Shaping a nanobody against a GntR-type protein

The starting design is a nanobody that lies across helices of an HTH gntR-type domain-containing protein from Actinomycetes. Structures and outcomes alike are computed, with every effect resting on how a prediction rates the interface and none on measurement. Numbering runs sequentially along each chain, without an antibody numbering scheme.

Target: MLELILDGVVSPGERLTIDALAKRLRLSPTPVREALVQLERTGLVTREALKGYRVAPPLDRQQIEELFDARLVLETSAAERASAHTLELMDPLVRAEDQHAILGDRVIRAAAVGDVPVAVFREYFDADWAFHRVIFENCGNRFLLDLSESLSAHVHRMRQAVLRNHNDVAEALVEHGRIVSAFRSGVPGAATEAMRAHVLNVRSRAVDDASGDSGHDSGGEPVVAGSSL

Starting nanobody: QVQLVESGGGLVQAGGSLRLSCAASGFPFEVQNMYWYRQAPGKEREWVAAITTSIGRTEYADSVKGRFTISRDNAKNTVYLQMNSLKPEDTAVYYCYVYVGGQYWGQGTQVTVSA

Computed backbone of the complex, before any changes:
């Protein structure tokens, strides 16, 4: 809700207080406070003592590459371990895939004829990460699950650098389906390799989008790297 | 090369039916969601129907629910739109659409519903 209102109002690195933001949005402080707590949980703002909140800066290209190095290690390990727990895994994983597909379809439909509302993107990205979280929840290692929460925060920061690019959506839907099929197949190593392929593909798309968003266009197409998806 | 070719449009009286086809090529059809859009004269292009492959879901704009049915034949790489109980407000150019590394539209097929 409040994220839709904040679209285009605040800048990366900007300092916010509840009262100042409530005035800017013409809202009472309570819904603003609640929204800032939610935004802090997703990593889009950070709490600062005595100064309120700060909008998290977007990750730069090098930080995005480092994030994906960490994602490769943790997510492929979680997928490998989750392969031993398919009876517990499959129902929640298919439900998460379903939600991701529904929300991805809404992004694609909206993007075909105009701008995608911020709330639609936010719901989509939440559903996208929820798919990954199910794998961590069912990998049989609570410390991998705990580490996934730190990954989630950084993935949301990466999203700020990509600037609501929809070009990843159709490919991510196909790739999540391949991961589900790999788990269902029971073939040793299949889920690990399907996850590896997915993370590497997302990395490639995210790096291309960040380059296109640097204020110069490498090819002439609008945000070309993302639009080629 | 991604290519979408619509056919099956025409003139029909209100209450009538038409079936549109979209022949697709140049991409892995069976794993892609497919969409129908339409654009009436003087209006913006709007979404009509979607069919997914991962879960088999179909969805429709409120204005066409219960009257239109989207379907696909993966052996023929073709998506269909069955339009029943047509109304004059359904008059538009109908477009097939896919997002596969980019946005791809067909050339469109005209549907005209007379009173």
């Amino acid at each position: 809700m409040l994220e839709l209102i904040l679209d285009g109002v605040v800048s990366p690195g900007e300092r916010l207080t509840i009262d100042a933001l409530a005035k800017r949005l013409r809202l009472s402080p309570t819904p603003v406070r609640e929204a800032l707590v939610q935004l802090e949980r997703t990593g889009l703002v950070t709490r600062e003592a005595l100064k309120g909140y700060r909008v998290a800066p977007p990750l730069d290209r090098q930080q995005i590459e480092e994030l994906f190095d960490a994602r490769l290690v943790l997510e492929t390990s979680a997928a490998e371990r989750a392969s031993a727990h398919t009876l517990e895994l499959m129902d929640p994983l298919v439900r998460a895939e379903d939600q991701h597909a529904i929300l991805g379809d809404r992004v694609i439909r909206a993007a075909a004829v105009g701008d995608v509302p911020v709330a639609v993107f936010r719901e989509y990205f939440d559903a996208d990460w929820a798919f990954h979280r199910v794998i961590f929840e069912n990998c049989g290692n609570r410390f991998l699950l705990d580490l996934s929460e730190s990954l989630s925060a950084h993935v949301h920061r990466m999203r700020q650098a990509v600037l609501r690019n929809h070009n990843d959506v159709a490919e991510a839907l196909v790739e999540h389906g391949r991961i589900v099929s790999a788990f269902r197949s029971g073939v040793p190593g299949a889920a690990t390799e399907a996850m590896r392929a997915h993370v590497l593909n997302v990395r490639s798309r995210a790096v291309d989008d960040a380059s296109g968003d640097s204020g110069h266009d490498s090819g002439g197409e609008p945000v070309v790297a993302g639009s080629s998806l | 090369q991604v290519q979408l070719v619509e056919s099956g449009g025409g003139l029909v009286q209100a209450g009538g039916s038409l079936r549109l086809s979209c022949a697709a090529s140049g991409f892995p059809f069976e794993v892609q969601n497919m969409y129908w859009y339409r654009q009436a004269p003087g209006k913006e292009r709007e979404w009509v129907a979607a069919i997914t492959t991962s879960i088999g879901r179909t969805e429709y704009a409120d204005s066409v629910k219960g009257r239109f049915t989207i379907s696909r034949d993966n052996a023929k790489n073709t998506v269909y739109l069955q339009m029943n109980s047509l109304k004059p407000e359904d008059t538009a150019v109908y477009y097939c659409y896919v997002y596969v590394g980019g946005q791809y539209w067909g050339q469109g097929t005209q549907v005209t519903v007379s009173a």

In CDR1, Y35 hydrogen-bonds to target D105 and packs against target I108 and R109. CDR2's R57 and E59 form salt bridges with target D98 and R109 respectively, while CDR3's Y99 rests on target H166, N167 and A170. Framework residues cover target R109, A112 and V113. Each design is compared with its parent, the best design so far.

1. Do Y35->I, I55->V and R57->T together bring a gain of affinity? No, predicted affinity falls sharply, and no reliable pose emerges. Isoleucine cannot make Y35's hydrogen bond to target D105, threonine cannot make R57's salt bridge to target D98, and valine shortens a side chain that lay against D98. Any of these could matter.

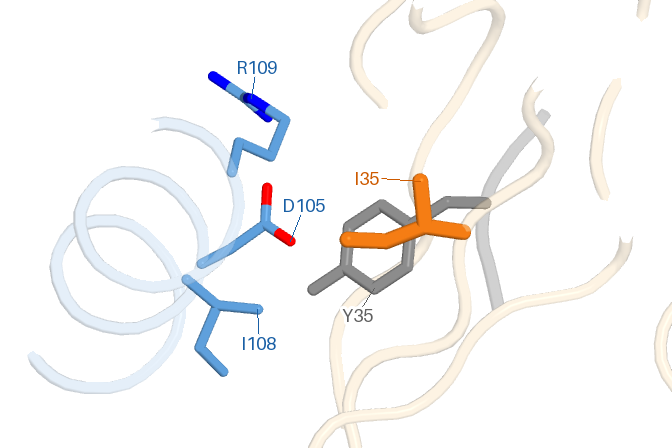
Y35->I beside target D105, I108 and R109, with the old side chain gray, the new one orange and the target's residues blue. Only one of the repeated predictions is pictured each time, with dashes for its possible hydrogen bonds; a bond that most other predictions lack is treated as absent in the text.

2. Is the design with V31->D, V100->G and Q103->N a stronger binder? No, it is predicted to be far weaker, with no convincing placement. In the parent, V31 in CDR1 only grazes target V174. In CDR3, Q103 brushes target A111, A112 and H166, and V100 has no lasting contact. Such light contacts do not explain the loss, though an added glycine might loosen the loop.

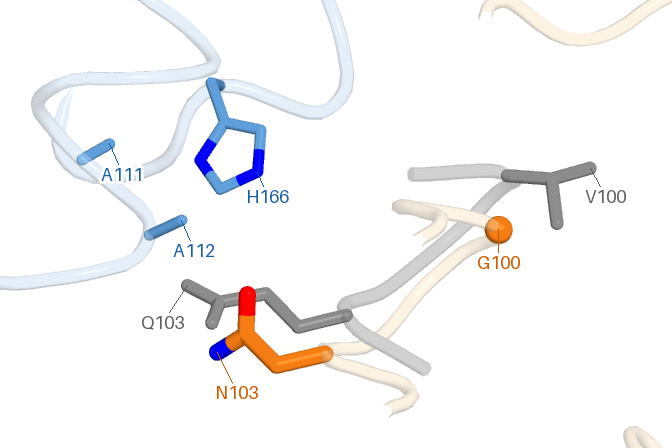
Q103->N and V100->G, with target A111, A112 and H166.

3. Do Y35->N, G102->S and Q103->Y weaken or strengthen the association? They weaken it greatly in the prediction, leaving the pose uncertain. Asparagine is polar, but is probably too short to replace Y35 against target D105, I108 and R109. The CDR3 substitutions add bulk where there was little or no contact, and may share the blame.

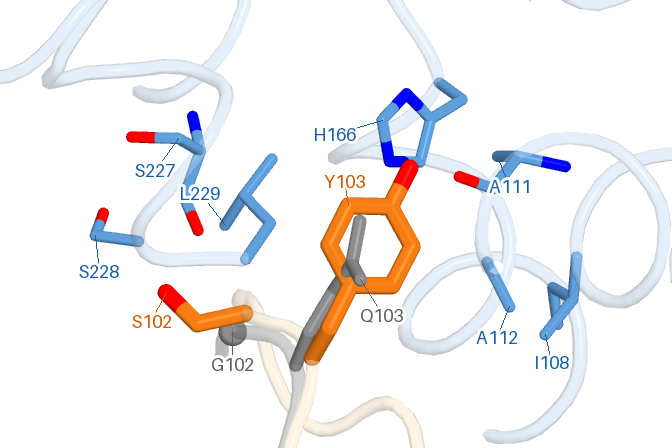
Q103->Y and G102->S laid onto the parent's pose, with target I108, A111, A112 and H166.

4. Is the G101->Y design worse at binding than the parent? Yes, it is predicted to be much worse, and it finds no dependable pose. This CDR3 glycine barely reaches target E171, so little contact is at stake. Perhaps the rigid ring fits poorly at this point in the loop.

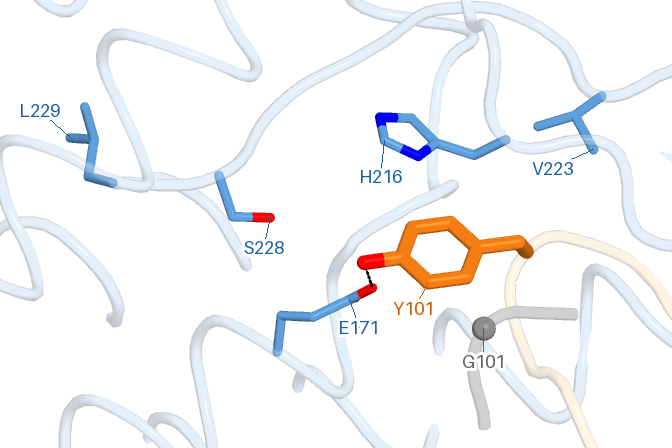
G101->Y, with target E171, H216 and V223.

5. Is N33->H a gain-of-affinity substitution? Yes, predicted affinity improves. The CDR1 asparagine only skimmed target D105 and L173. Histidine packs against both and against target A101, and hydrogen-bonds to D105. The pose shifts, and framework Y37 gains packing on target R109. A ring with polar nitrogens seems suited to this partly greasy, partly charged spot. This design becomes the parent.

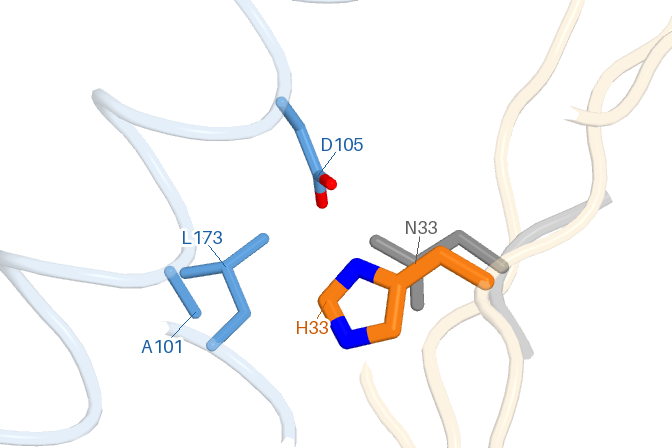
N33->H, with target A101, D105 and L173.

6. Is the design with Q32->Y, Y99->L and Y104->N a stronger binder? Yes, it is predicted to be stronger. In CDR1, Q32 hardly met target V174, whereas tyrosine lies against target A170, E171 and V174 and hydrogen-bonds to E171. In CDR3, L99 keeps target N167 and A170 and trades H166 for the hydrophobic I108. Binder position 104 has no steady contact either way, and H33 loses its packing on target L173. The new tyrosine and leucine contacts plausibly help, but their effects cannot be separated. All three substitutions carry forward.

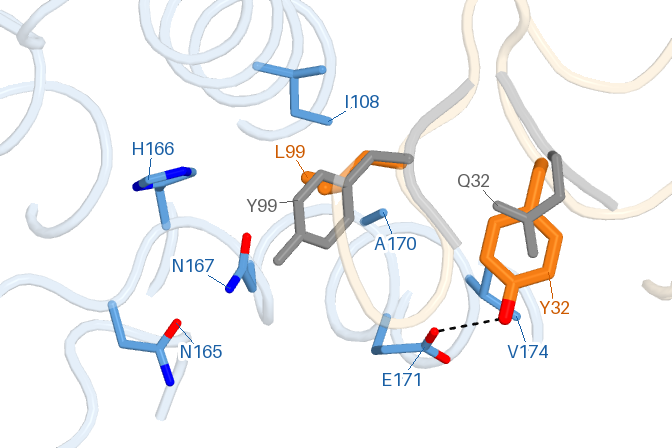
Y99->L and Q32->Y, with target I108, H166, N167, A170, E171 and V174.

7. Do V100->L, G101->R and Q103->N weaken or strengthen the association? They are predicted to weaken it severely. The parent's Q103 hydrogen-bonds to the backbone of target A111, and the shorter asparagine loses that bond. Binder L100 stays off the target and R101 only grazes target E171, as their predecessors did, while Y32 loses its hold on E171. The lost hydrogen bonds offer a likely explanation.

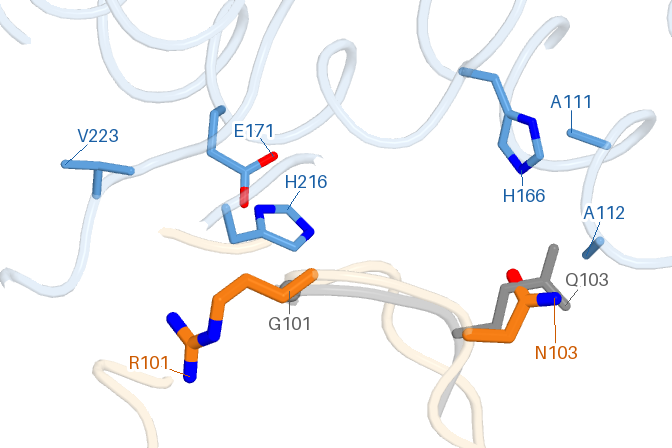
Q103->N and G101->R, with target A111, A112, H166 and E171.

8. Is the design with T52->F, T53->G and S54->G worse at binding than the parent? No, it is predicted to be better. In CDR2, T52 barely met target D105, but phenylalanine spreads over target A101, I102 and D105. Binder positions 53 and 54 make no steady contact before or after. H33 swaps its hydrogen bond from target D105 to the backbone of A101 and regains L173. The gain comes despite losing Y35's packing on D105 and R57's salt bridge to target D98. Burial of nonpolar surface may be responsible, though the glycines could also help the loop settle. This is the new parent.

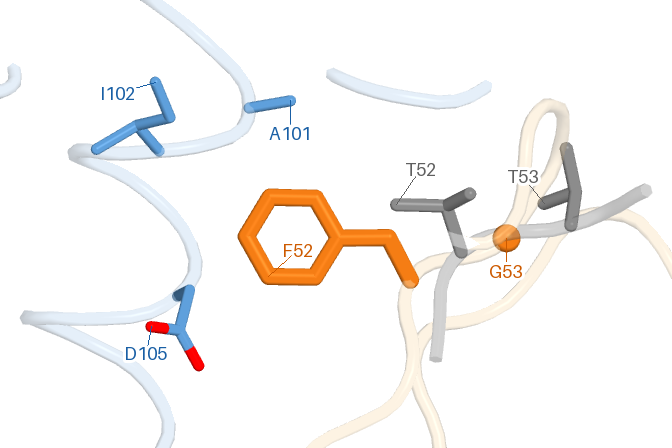
T52->F and T53->G, with target A101, I102 and D105.

9. Do Y32->M, G102->L and Q103->F bring a gain of affinity? No, computed affinity drops steeply. Methionine keeps target A170 but gives up V174 and the hydrogen bond to E171. Phenylalanine packs against target A111 and H166, but cannot make Q103's hydrogen bonds to them. Binder L102 loses the glycine's faint contact with target N167. Although Y97 gains packing on target I108, greasy contact appears a poor exchange for these polar bonds.

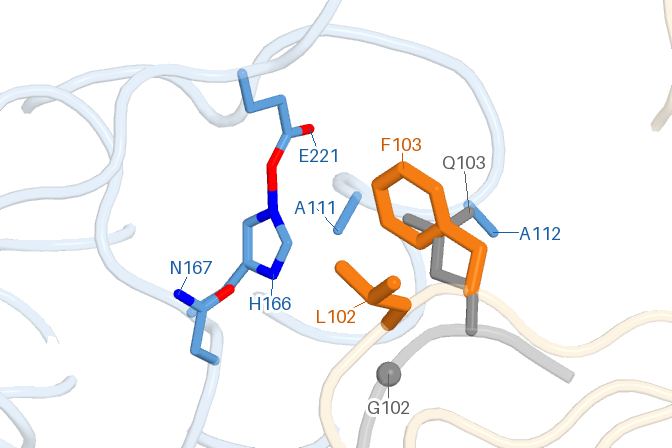
Q103->F and G102->L, with target A111, A112, H166 and N167.

10. Is the G101->R design a stronger binder? No, it is expected to bind about as well, and the parent stays. Arginine brushes target N167 and E171 without forming a salt bridge. Since a long, flexible side chain is tolerated here, the loss in design 7 more likely came from V100->L or Q103->N, although the parent then was different.

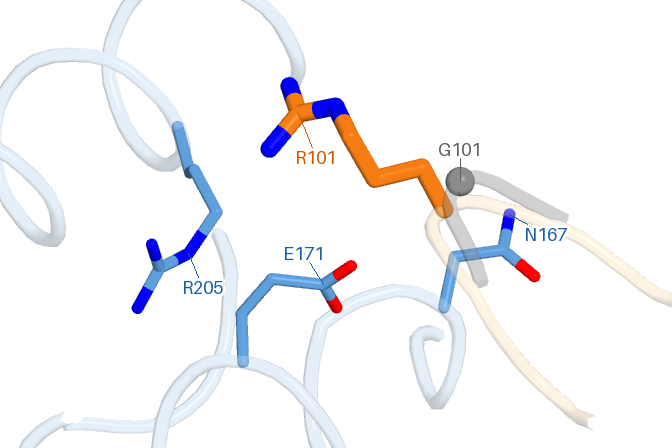
G101->R, with target N167, E171 and R205.

11. Do Y35->A, F52->S and V100->S weaken or strengthen the association? The modelled association is far weaker, with no trustworthy pose. Y35 engaged target D105, I108 and R109, F52 covered target A101, I102 and D105, and V100 merely brushed target E171. Stripping away both rings probably leaves too little to seat the nanobody on this helix.

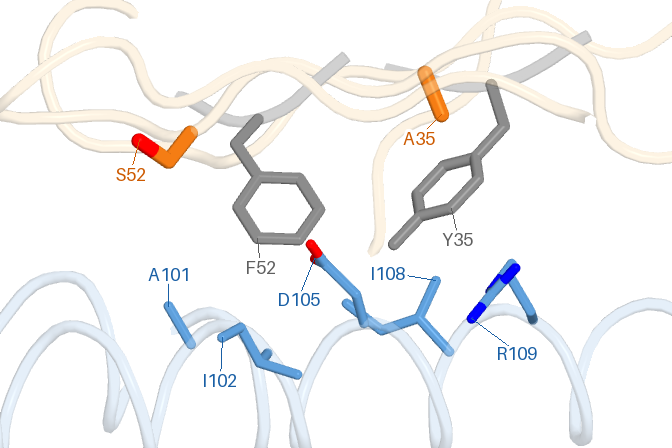
F52->S and Y35->A, with target A101, I102, D105, I108 and R109.

12. Is the design with V31->M, Y35->K and A50->D worse at binding than the parent? Yes, it is predicted to be worse, and it sits differently. Binder position 31 leaves target V174 for R178, A197 and N201. Lysine might have paired with target D105, yet K35 instead hydrogen-bonds to the backbone of target S204. In CDR2, A50 grazed target D105, while D50 makes no steady contact. Losing the tyrosine and bringing an acid near D105 may both disfavor the original site.

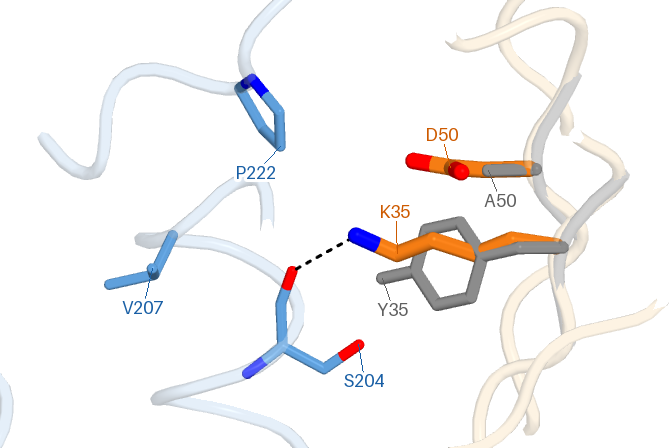
Y35->K and A50->D, with the parent laid onto the new pose, beside target S204, V207 and P222.

13. Is Y35->F a gain-of-affinity substitution? No, predicted affinity falls sharply, and the pose becomes unreliable. Phenylalanine retains the ring that lay against target I108 and R109, and lacks only the hydroxyl that bonded to target D105. This points to that hydrogen bond as an anchor, consistent with the losses in every other design that replaces Y35.

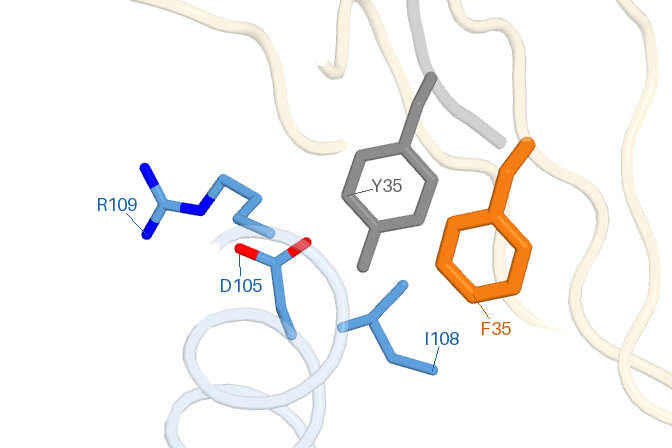
Y35->F, with target D105, I108 and R109.

14. Is the design with F52->I, R57->S and G102->E a stronger binder? No, it is predicted to be weaker. Isoleucine keeps target I102 and D105 but misses A101, and serine loses R57's packing on I102. Binder E102 only grazes target N167, as the glycine did. Thinner coverage by CDR2 is a plausible cause.

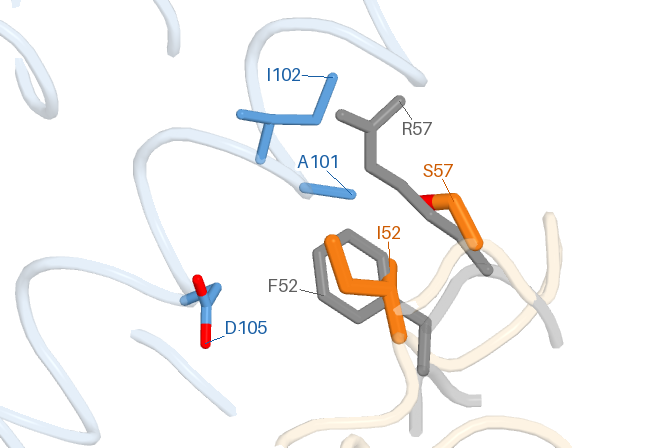
F52->I and R57->S, with target A101, I102 and D105.

Design 8 is the best overall, with a confidently modelled interface and predicted binding far better than at the start. It carries Q32->Y, N33->H, T52->F, T53->G, S54->G, Y99->L and Y104->N.

Final nanobody: QVQLVESGGGLVQAGGSLRLSCAASGFPFEVYHMYWYRQAPGKEREWVAAIFGGIGRTEYADSVKGRFTISRDNAKNTVYLQMNSLKPEDTAVYYCYVLVGGQNWGQGTQVTVSA

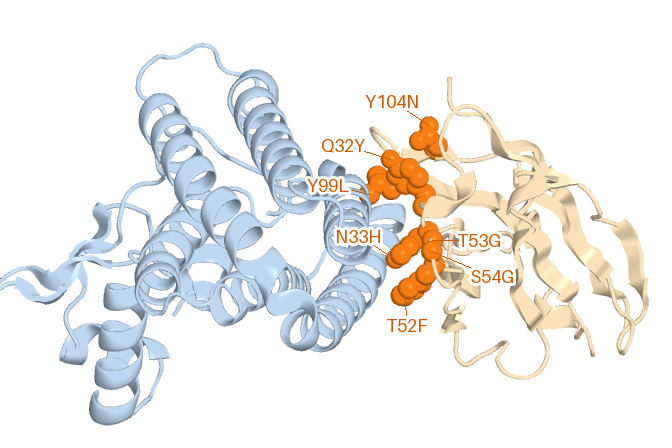
The final complex, with the target pale blue, the binder pale orange and side chains that differ from the start as orange spheres.

What does this target want from a binder? The predictions favor rings with well-placed polar groups. The clearest cases are tyrosine at binder position 35, bonding to target D105, and histidine at 33, against target A101, D105 and L173. With less certainty, because they changed in groups, they favor tyrosine at 32 for target E171 and V174, phenylalanine at 52 for target A101 and I102, leucine at 99 for target I108, and glutamine at 103 for target A111 and H166. Binder R57 adds packing on target I102, and the unvaried framework residues Y37, R45, W47 and W105, with CDR3's Y97, cover target R109, A112 and V113.

The predictions argue against removing Y35's hydroxyl, placing tyrosine at binder position 101, and combinations that shrink F52 or trade the hydrogen bonds of Y32 and Q103 for hydrophobic contact alone.